Client: How does a nanobody grip a helical surface where exposed hydrophobic side chains lie among charged ones? The target is the archaeal DNA/RNA-binding protein Alba.

Target: MEQPTIEPISQKERAIPQAAQPKPAAGPAPAAMKDKKPESPRQDDNVVYIGKKDVMGYVLAVVTNFNRGSTEVVIKARGQLISRAVDVEEIVKRRFLPNVKIKGIRVMTEDLQNRTGQQSNVSAIEIILSK

Starting nanobody: QVQLQESGGGLVQAGGSLRLSCAASGSVSKNNMMGWYRQAPGKQREFVAISYKGKIIQAGSVKGRFTISRDNAKNTVYLQMNSLEPEDTAVYYCNVFKKMPFYWGQGTQVTVSA

Computed backbone of the complex, before any changes:
């Protein structure tokens, strides 16, 4: 049995360079968004916030959102976690859901303030995936 | 760094069953995804089922017919395939994800005759 021909995942083709300066985001967790009223569909139900856990956990969160019927999923990440957002989306597209496409990518600066009033600026990304 | 050995493929009539096994050796833990992909003639390799930290995800085309299970003590993943159809004919590959790159086995042929 010969090794099958596998389409390579080229590491040189990663498109998004990592910013070197942002402080680790201990920042606003998705949990702050859970205080809302318990009624209408929430836009955040199709949002996956990238954290420091294993990449596969975030990949499966995206896949599960699509499997439940979402037509779009938005991947959000800050600072050092931006490269993980790119890893998550490429794994979803190449290994799980090849019909999913990047609809758009937004990059921005977020101004964060900690509980002592100390401000920081952090780079952030939003990657919009759609069927 | 990771070696994968699939077994259990073969020829089976439509409606039949097969059980695939994949033993992993090397640096694999219960926190790594293990799973199955398949490649039919002339098609790209496609996702079948994975197991990750007790969670199971299956492709829609095999849901209800295929069941993945995992023995972490043996670093072995299984694919129980029931109600097989000719469209399930493919080479089935075991897969482990740790980081990039993915680790693949050599594949085991499953042929489902009408």
């Amino acid at each position: 049995m010969e090794q099958p021909t596998i389409e390579p995942i080229s590491q040189k083709e990663r498109a998004i360079p990592q910013a070197a300066q942002p402080k680790p985001a201990a920042g606003p967790a998705p949990a702050a968004m859970k205080d809302k009223k318990p009624e209408s569909p929430r836009q955040d139900d199709n949002v996956v916030y990238i954290g420091k856990k294993d990449v596969m956990g975030y990949v499966l969160a995206v896949v599960t959102n699509f499997n439940r019927g979402s037509t779009e999923v938005v991947i959000k990440a800050r600072g050092q976690l931006i490269s993980r957002a790119v890893d998550v989306e490429e794994i979803v597209k190449r290994r799980f859901l090849p019909n999913v496409k990047i609809k758009g990518i937004r990059v921005m600066t977020e101004d964060l303030q900690n509980r002592t009033g100390q401000q920081s600026n952090v780079s952030a990304i939003e990657i919009i995936l759609s069927k | 760094q990771v070696q994968l050995q699939e077994s259990g493929g073969g020829l089976v009539q439509a409606g039949g069953s097969l059980r695939l096994s994949c033993a992993a050796s090397g640096s694999v833990s219960k926190n790594n995804m293990m799973g199955w992909y398949r490649q039919a003639p002339g098609k790209q390799r496609e996702f079948v089922a994975i197991s990750y930290k007790g969670k199971i995800i299956q492709a829609g085309s095999v849901k209800g017919r295929f069941t993945i299970s995992r023995d972490n003590a043996k670093n072995t993943v299984y694919l129980q395939m029931n109600s097989l159809e000719p469209e399930d004919t493919a080479v089935y590959y075991c897969n482990v994800f740790k980081k990039m790159p993915f680790y693949w086995g050599q594949g085991t042929q499953v042929t489902v005759s009408a």

Consultant: It has to cover the greasy groups while leaving nearby charges either water or a partner. All structures and outcomes here are predictions from modeled complexes, not measurements. Numbering runs sequentially along each chain rather than by an antibody scheme, and residues belong to the binder unless we call them the target's.

Client: The starting design is our template. What happens with Gln58Tyr in CDR2 and Lys99Asp in CDR3, where neither original residue keeps hold of the target?

Consultant: Predicted binding is improved, and this design becomes the template. Neither new side chain makes a lasting contact, but the pose shifts and Met100 reaches target Asp87. The contacts do not reveal which substitution helps.

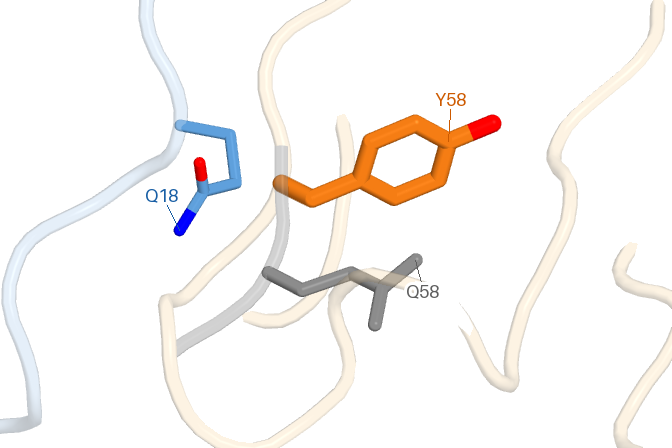
Gln58Tyr with target Gln18, showing the old side chain in gray, the new one in orange and the target in blue. In every panel, a dashed line is a polar contact in that particular model; the text follows the consensus of the predictions, so the two can differ.

Client: What about Tyr52Phe and Lys55Glu in CDR2? Tyr52 hydrogen-bonds to target Asp54 and rests on target Met56 and Leu60, while Lys55 has no regular partner.

Consultant: Predicted binding is essentially unchanged, so the template stays. Phe52 lies against target Asp54, Met56, Gly57 and Leu60, and Glu55 grazes that leucine. The hydrogen bond seems dispensable when packing remains.

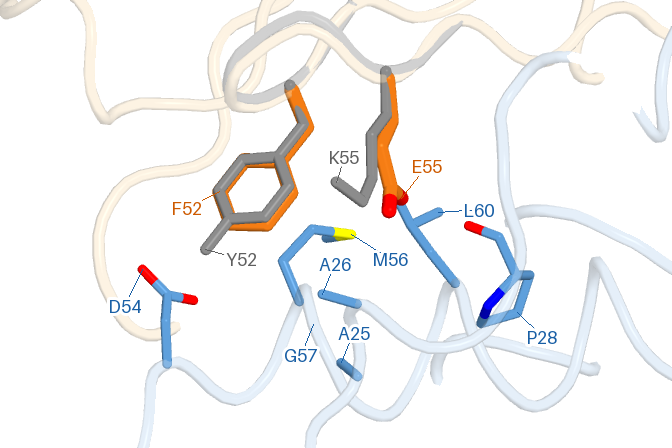
Tyr52Phe and Lys55Glu with target Asp54, Met56, Gly57 and Leu60, the old binder overlaid on the new pose.

Client: Suppose Tyr52Asn replaces that same ring, alongside Ile57Val in CDR2, where the isoleucine touches target Leu60.

Consultant: The design ranks about level with the template and is not adopted. Asn52 still meets target Met56 and Leu60, and Val57 touches target Leu60 and Thr64. Smaller residues can apparently cover this patch once the pose adjusts.

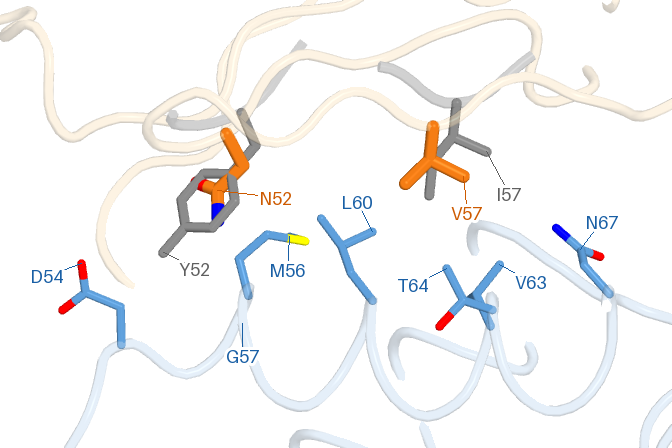
Ile57Val and Tyr52Asn with target Asp54, Met56, Leu60 and Thr64.

Client: And Ile57Val with Met33Ala in CDR1? Ile57 sits on target Leu60, and Met33 on target Met56.

Consultant: This pair outperforms the template in silico and is carried forward. Both smaller residues keep their partners. In the shifted pose, Ile50 gains target Met56, Tyr52 gains target Gly57, and Lys55 gains target Leu60. Less bulk may let CDR2 settle against the helix, though neither substitution is tested alone.

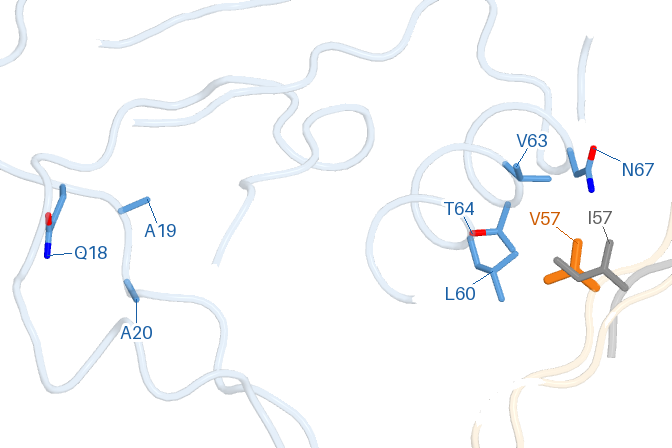
Ile57Val with target Leu60, Val63, Thr64 and Asn67.

Client: In CDR3, Phe97 contacts target Met56 and Ile91, and Phe102 contacts target Ile91 and Arg95. How do Phe97Leu and Phe102Tyr fare?

Consultant: Predicted binding is greatly reduced, and the template stands. No reliable pose emerges, so the new contacts are unknown. Removing one ring and adding a hydroxyl to the other could each disturb a hydrophobic patch.

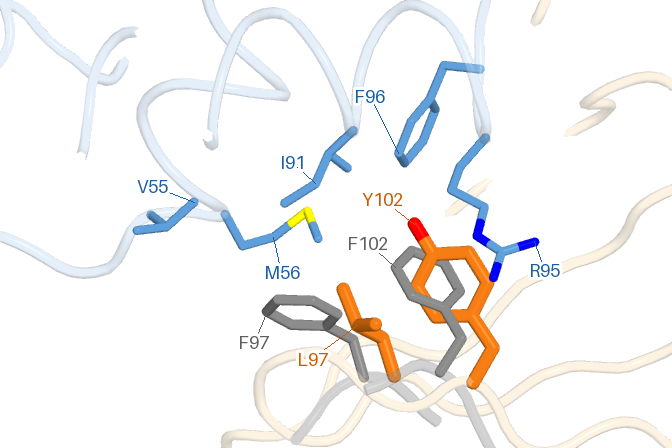
Phe102Tyr and Phe97Leu with target Met56, Ile91, Arg95 and Phe96.

Client: What of Tyr52Arg with Phe97Ile? Tyr52 bonds to target Asp54 and covers target Met56, Gly57 and Leu60, while Phe97 spans target Met56 and Ile91.

Consultant: The ranking hardly moves, and we keep the template. Arg52 forms a salt bridge with target Asp54, but Ile97 holds only target Met56, which Ala33 and Ile50 both lose. Asp99 also comes near the like charge of target Asp54. The salt bridge may offset these costs.

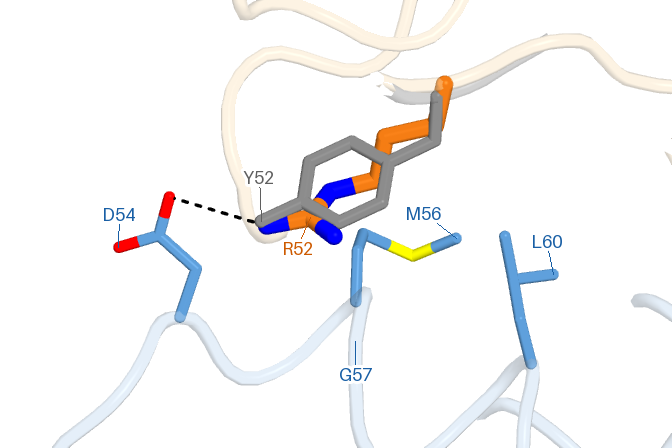
Tyr52Arg with target Asp54, Met56, Gly57 and Leu60.

Client: The template's Tyr58 now makes a backbone hydrogen bond to target Asn67. What if Tyr58Val accompanies Phe97Ala, at the ring touching target Met56 and Ile91?

Consultant: That design ranks far lower and is set aside. Val58 only brushes target Asn67, and Ala97 scarcely reaches target Met56. Ile50 also loses target Met56, and Phe102 loses target Ile91. A methyl group probably cannot fill the ring's space, although Val58 may share responsibility.

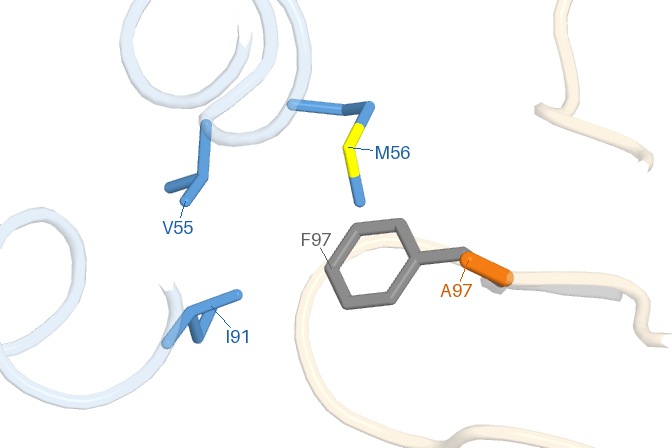
Phe97Ala with target Val55, Met56 and Ile91.

Client: How about Tyr52Phe with Phe97Leu, changing the partner of target Asp54 and the ring on target Met56 and Ile91?

Consultant: It underperforms the template by a wide margin in silico. Phe52 keeps the tyrosine's neighbors without the hydrogen bond, Leu97 misses target Ile91, and Ile50 loses target Met56. Since an earlier design tolerates Phe52, suspicion falls on Leu97, here with no Arg52 salt bridge to compensate.

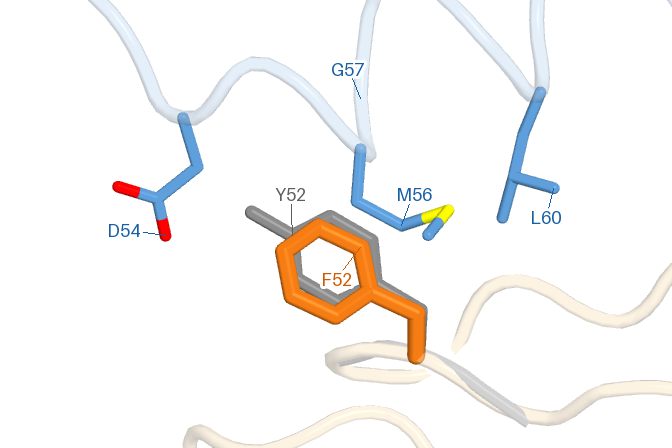
Tyr52Phe with target Asp54, Met56, Gly57 and Leu60.

Client: Ala33 touches target Met56, and Phe102 lies on target Ile91 and Arg95. What do Ala33Val and Phe102Tyr do?

Consultant: They sharply reduce predicted binding, so neither is kept. The complex is too uncertain to read contacts from. Both designs containing Tyr102 behave this way, suggesting that its hydroxyl is unwelcome, but a branched Val33 could also fit poorly.

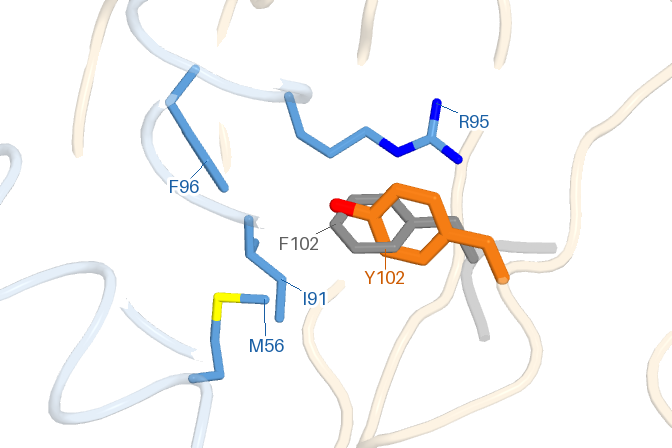
Phe102Tyr overlaid on the template's pose, with target Met56, Ile91, Arg95 and Phe96.

Client: And Asn31Lys in CDR1 with Lys55Gly? Asn31 skims target Asp54, and Lys55 leans on target Leu60.

Consultant: The design ranks lower, leaving the template in place. Neither new residue finds a steady partner, so Lys31 makes no salt bridge. As the pose moves, Ala33 and Ile50 leave target Met56, and Met100 leaves target Asp87. The long hydrocarbon stem of Lys55 may supply packing that glycine cannot.

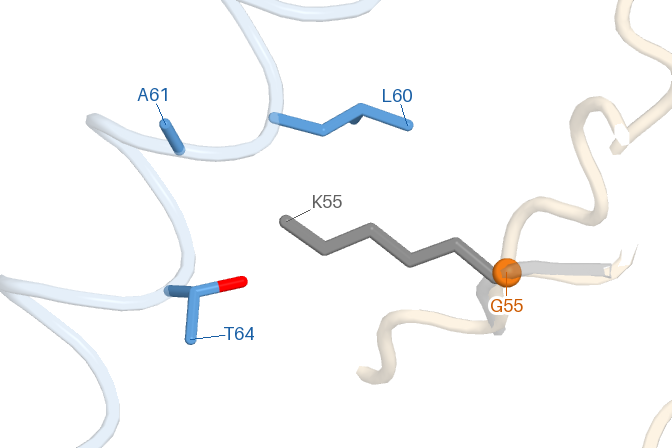
Lys55Gly with target Leu60, Ala61 and Thr64.

Client: Consider Ala33Lys and Tyr58Arg, at the residues that meet target Met56 and Asn67, respectively.

Consultant: Predicted binding falls far below the template's, and no dependable pose is found. A lysine charge beside the target's methionine could be costly to bury, but its effect cannot be separated from that of Arg58.

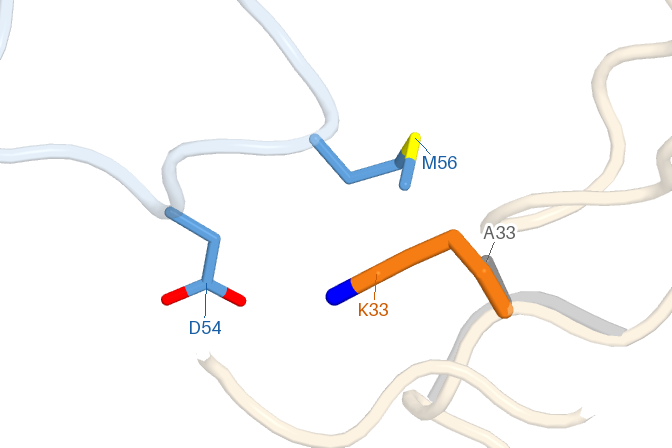
Ala33Lys overlaid on the template's pose, with target Asp54 and Met56.

Client: Where do Lys55Ile and Phe102Ala lead? Lys55 lies along target Leu60, and Phe102 covers target Ile91 and Arg95.

Consultant: Predicted binding is reduced, and the template remains. Ile55 just grazes target Leu60, and Ala102 hardly reaches target Arg95. Phe97 trades target Ile91 for target Arg95, and Met100 loses target Asp87. Thinner packing at either position could account for the drop.

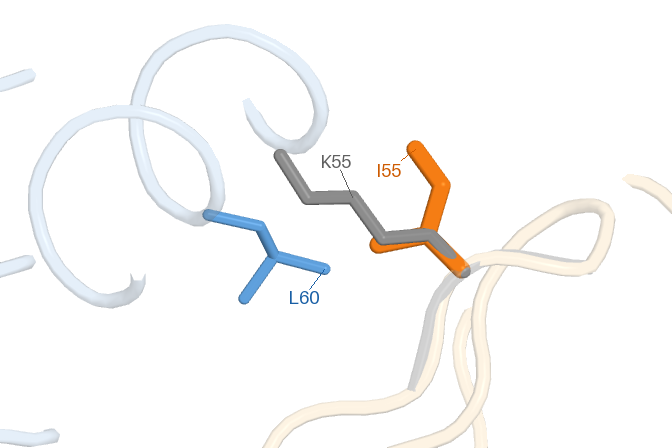
Lys55Ile with target Leu60, the old binder overlaid on the new pose.

Client: What about Ser29Thr in CDR1 and Pro101Thr in CDR3? Neither original residue touches the target consistently.

Consultant: This design ranks higher and becomes the template. Thr29 remains without a partner, while Thr101 rests against target Lys12. Phe97 and Met100 gain target Val55, and Met100 gives up target Ile91. Replacing the rigid proline may let CDR3 reseat itself, though Thr29 could contribute indirectly.

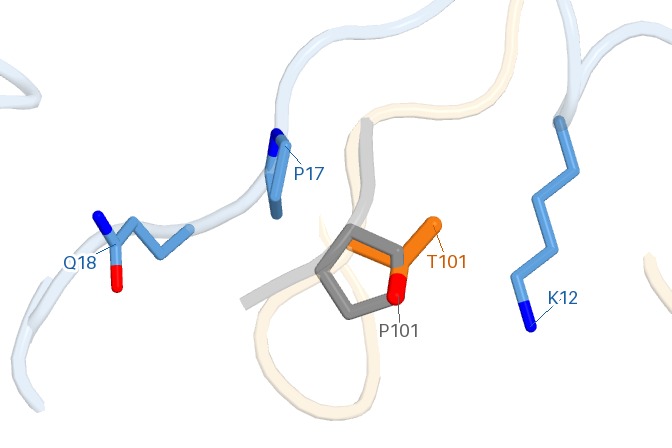
Pro101Thr with target Lys12, Pro17 and Gln18, the old binder overlaid on the new pose.

Client: Ile50 in CDR2 touches target Met56, Leu60 and Phe96, and Phe102 still meets target Ile91 and Arg95. What comes of Ile50Trp and Phe102Trp?

Consultant: The pair underperforms heavily in silico and is dropped. Trp50 keeps the same partners, Trp102 adds target Met56 and Phe96, and Val57 reaches target Val63. These contacts do not explain the loss, though the bulky rings may force a less favorable pose.

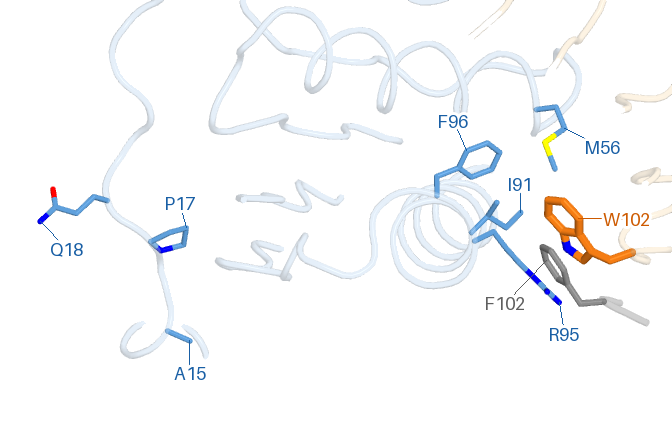
Phe102Trp with target Met56, Ile91, Arg95 and Phe96.

Client: And Val57Tyr with Phe97Thr? Val57 rests on target Leu60, and Phe97 now on target Val55 and Met56.

Consultant: That design ranks far below the template, with no trustworthy pose to inspect. Tyrosine may crowd the helix, and a small, polar threonine is probably a poor stand-in for the ring.

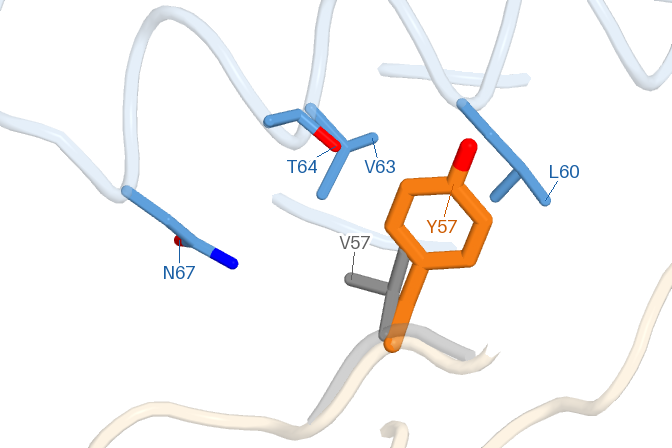
Val57Tyr overlaid on the template's pose, with target Leu60, Val63, Thr64 and Asn67.

Client: How do Tyr52Glu and Phe102Gly fare? Tyr52 covers target Met56, Gly57 and Leu60, and Phe102 covers target Ile91 and Arg95.

Consultant: Predicted binding is greatly reduced, so the template holds, and the new contacts cannot be assigned. Glu52 may repel target Asp54, while glycine removes a ring and could loosen CDR3.

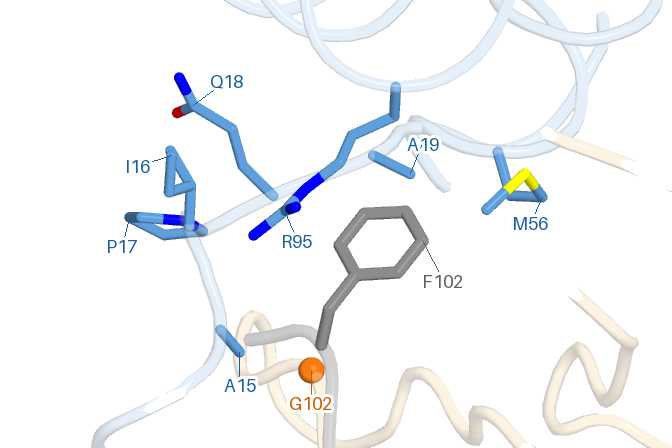
Phe102Gly overlaid on the template's pose, with target Pro17, Met56 and Arg95.

Client: Which design is best overall?

Consultant: The current template, which ranks far higher than the start. It carries Ser29Thr, Met33Ala, Ile57Val, Gln58Tyr, Lys99Asp and Pro101Thr.

Final nanobody: QVQLQESGGGLVQAGGSLRLSCAASGSVTKNNAMGWYRQAPGKQREFVAISYKGKIVYAGSVKGRFTISRDNAKNTVYLQMNSLEPEDTAVYYCNVFKDMTFYWGQGTQVTVSA

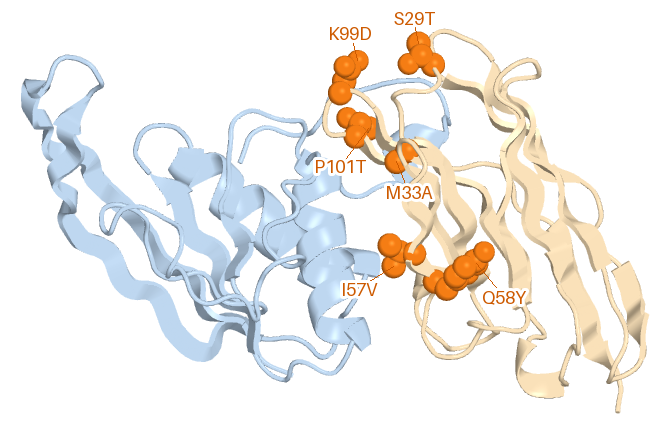
The final complex, with the target in pale blue, the binder in pale orange and the side chains that differ from the start as orange spheres.

Client: So what does this target want from a binder?

Consultant: The predictions favor closely fitted hydrophobic cover for its helices. Phe97 lies on target Val55 and Met56, Phe102 on target Ile91 and Arg95, and Ile50 on target Met56, Leu60 and Phe96. Small residues suit positions 33 and 57, and the long Lys55 reaches target Leu60. Around this core, Thr101 meets target Lys12, the Tyr58 backbone bonds to target Asn67, framework Tyr37 bonds to the backbone of target Arg95, and Phe47 rests on target Phe96.

Position 52 is more permissive, with phenylalanine, asparagine and arginine each appearing in a design that ranks level. The predictions argue against glutamate there, valine or lysine at 33, and large rings at 50 or 57, although paired substitutions leave individual blame uncertain. Most of all, they favor keeping both CDR3 phenylalanines: every design replacing either ranks lower, except the one pairing Ile97 with Arg52.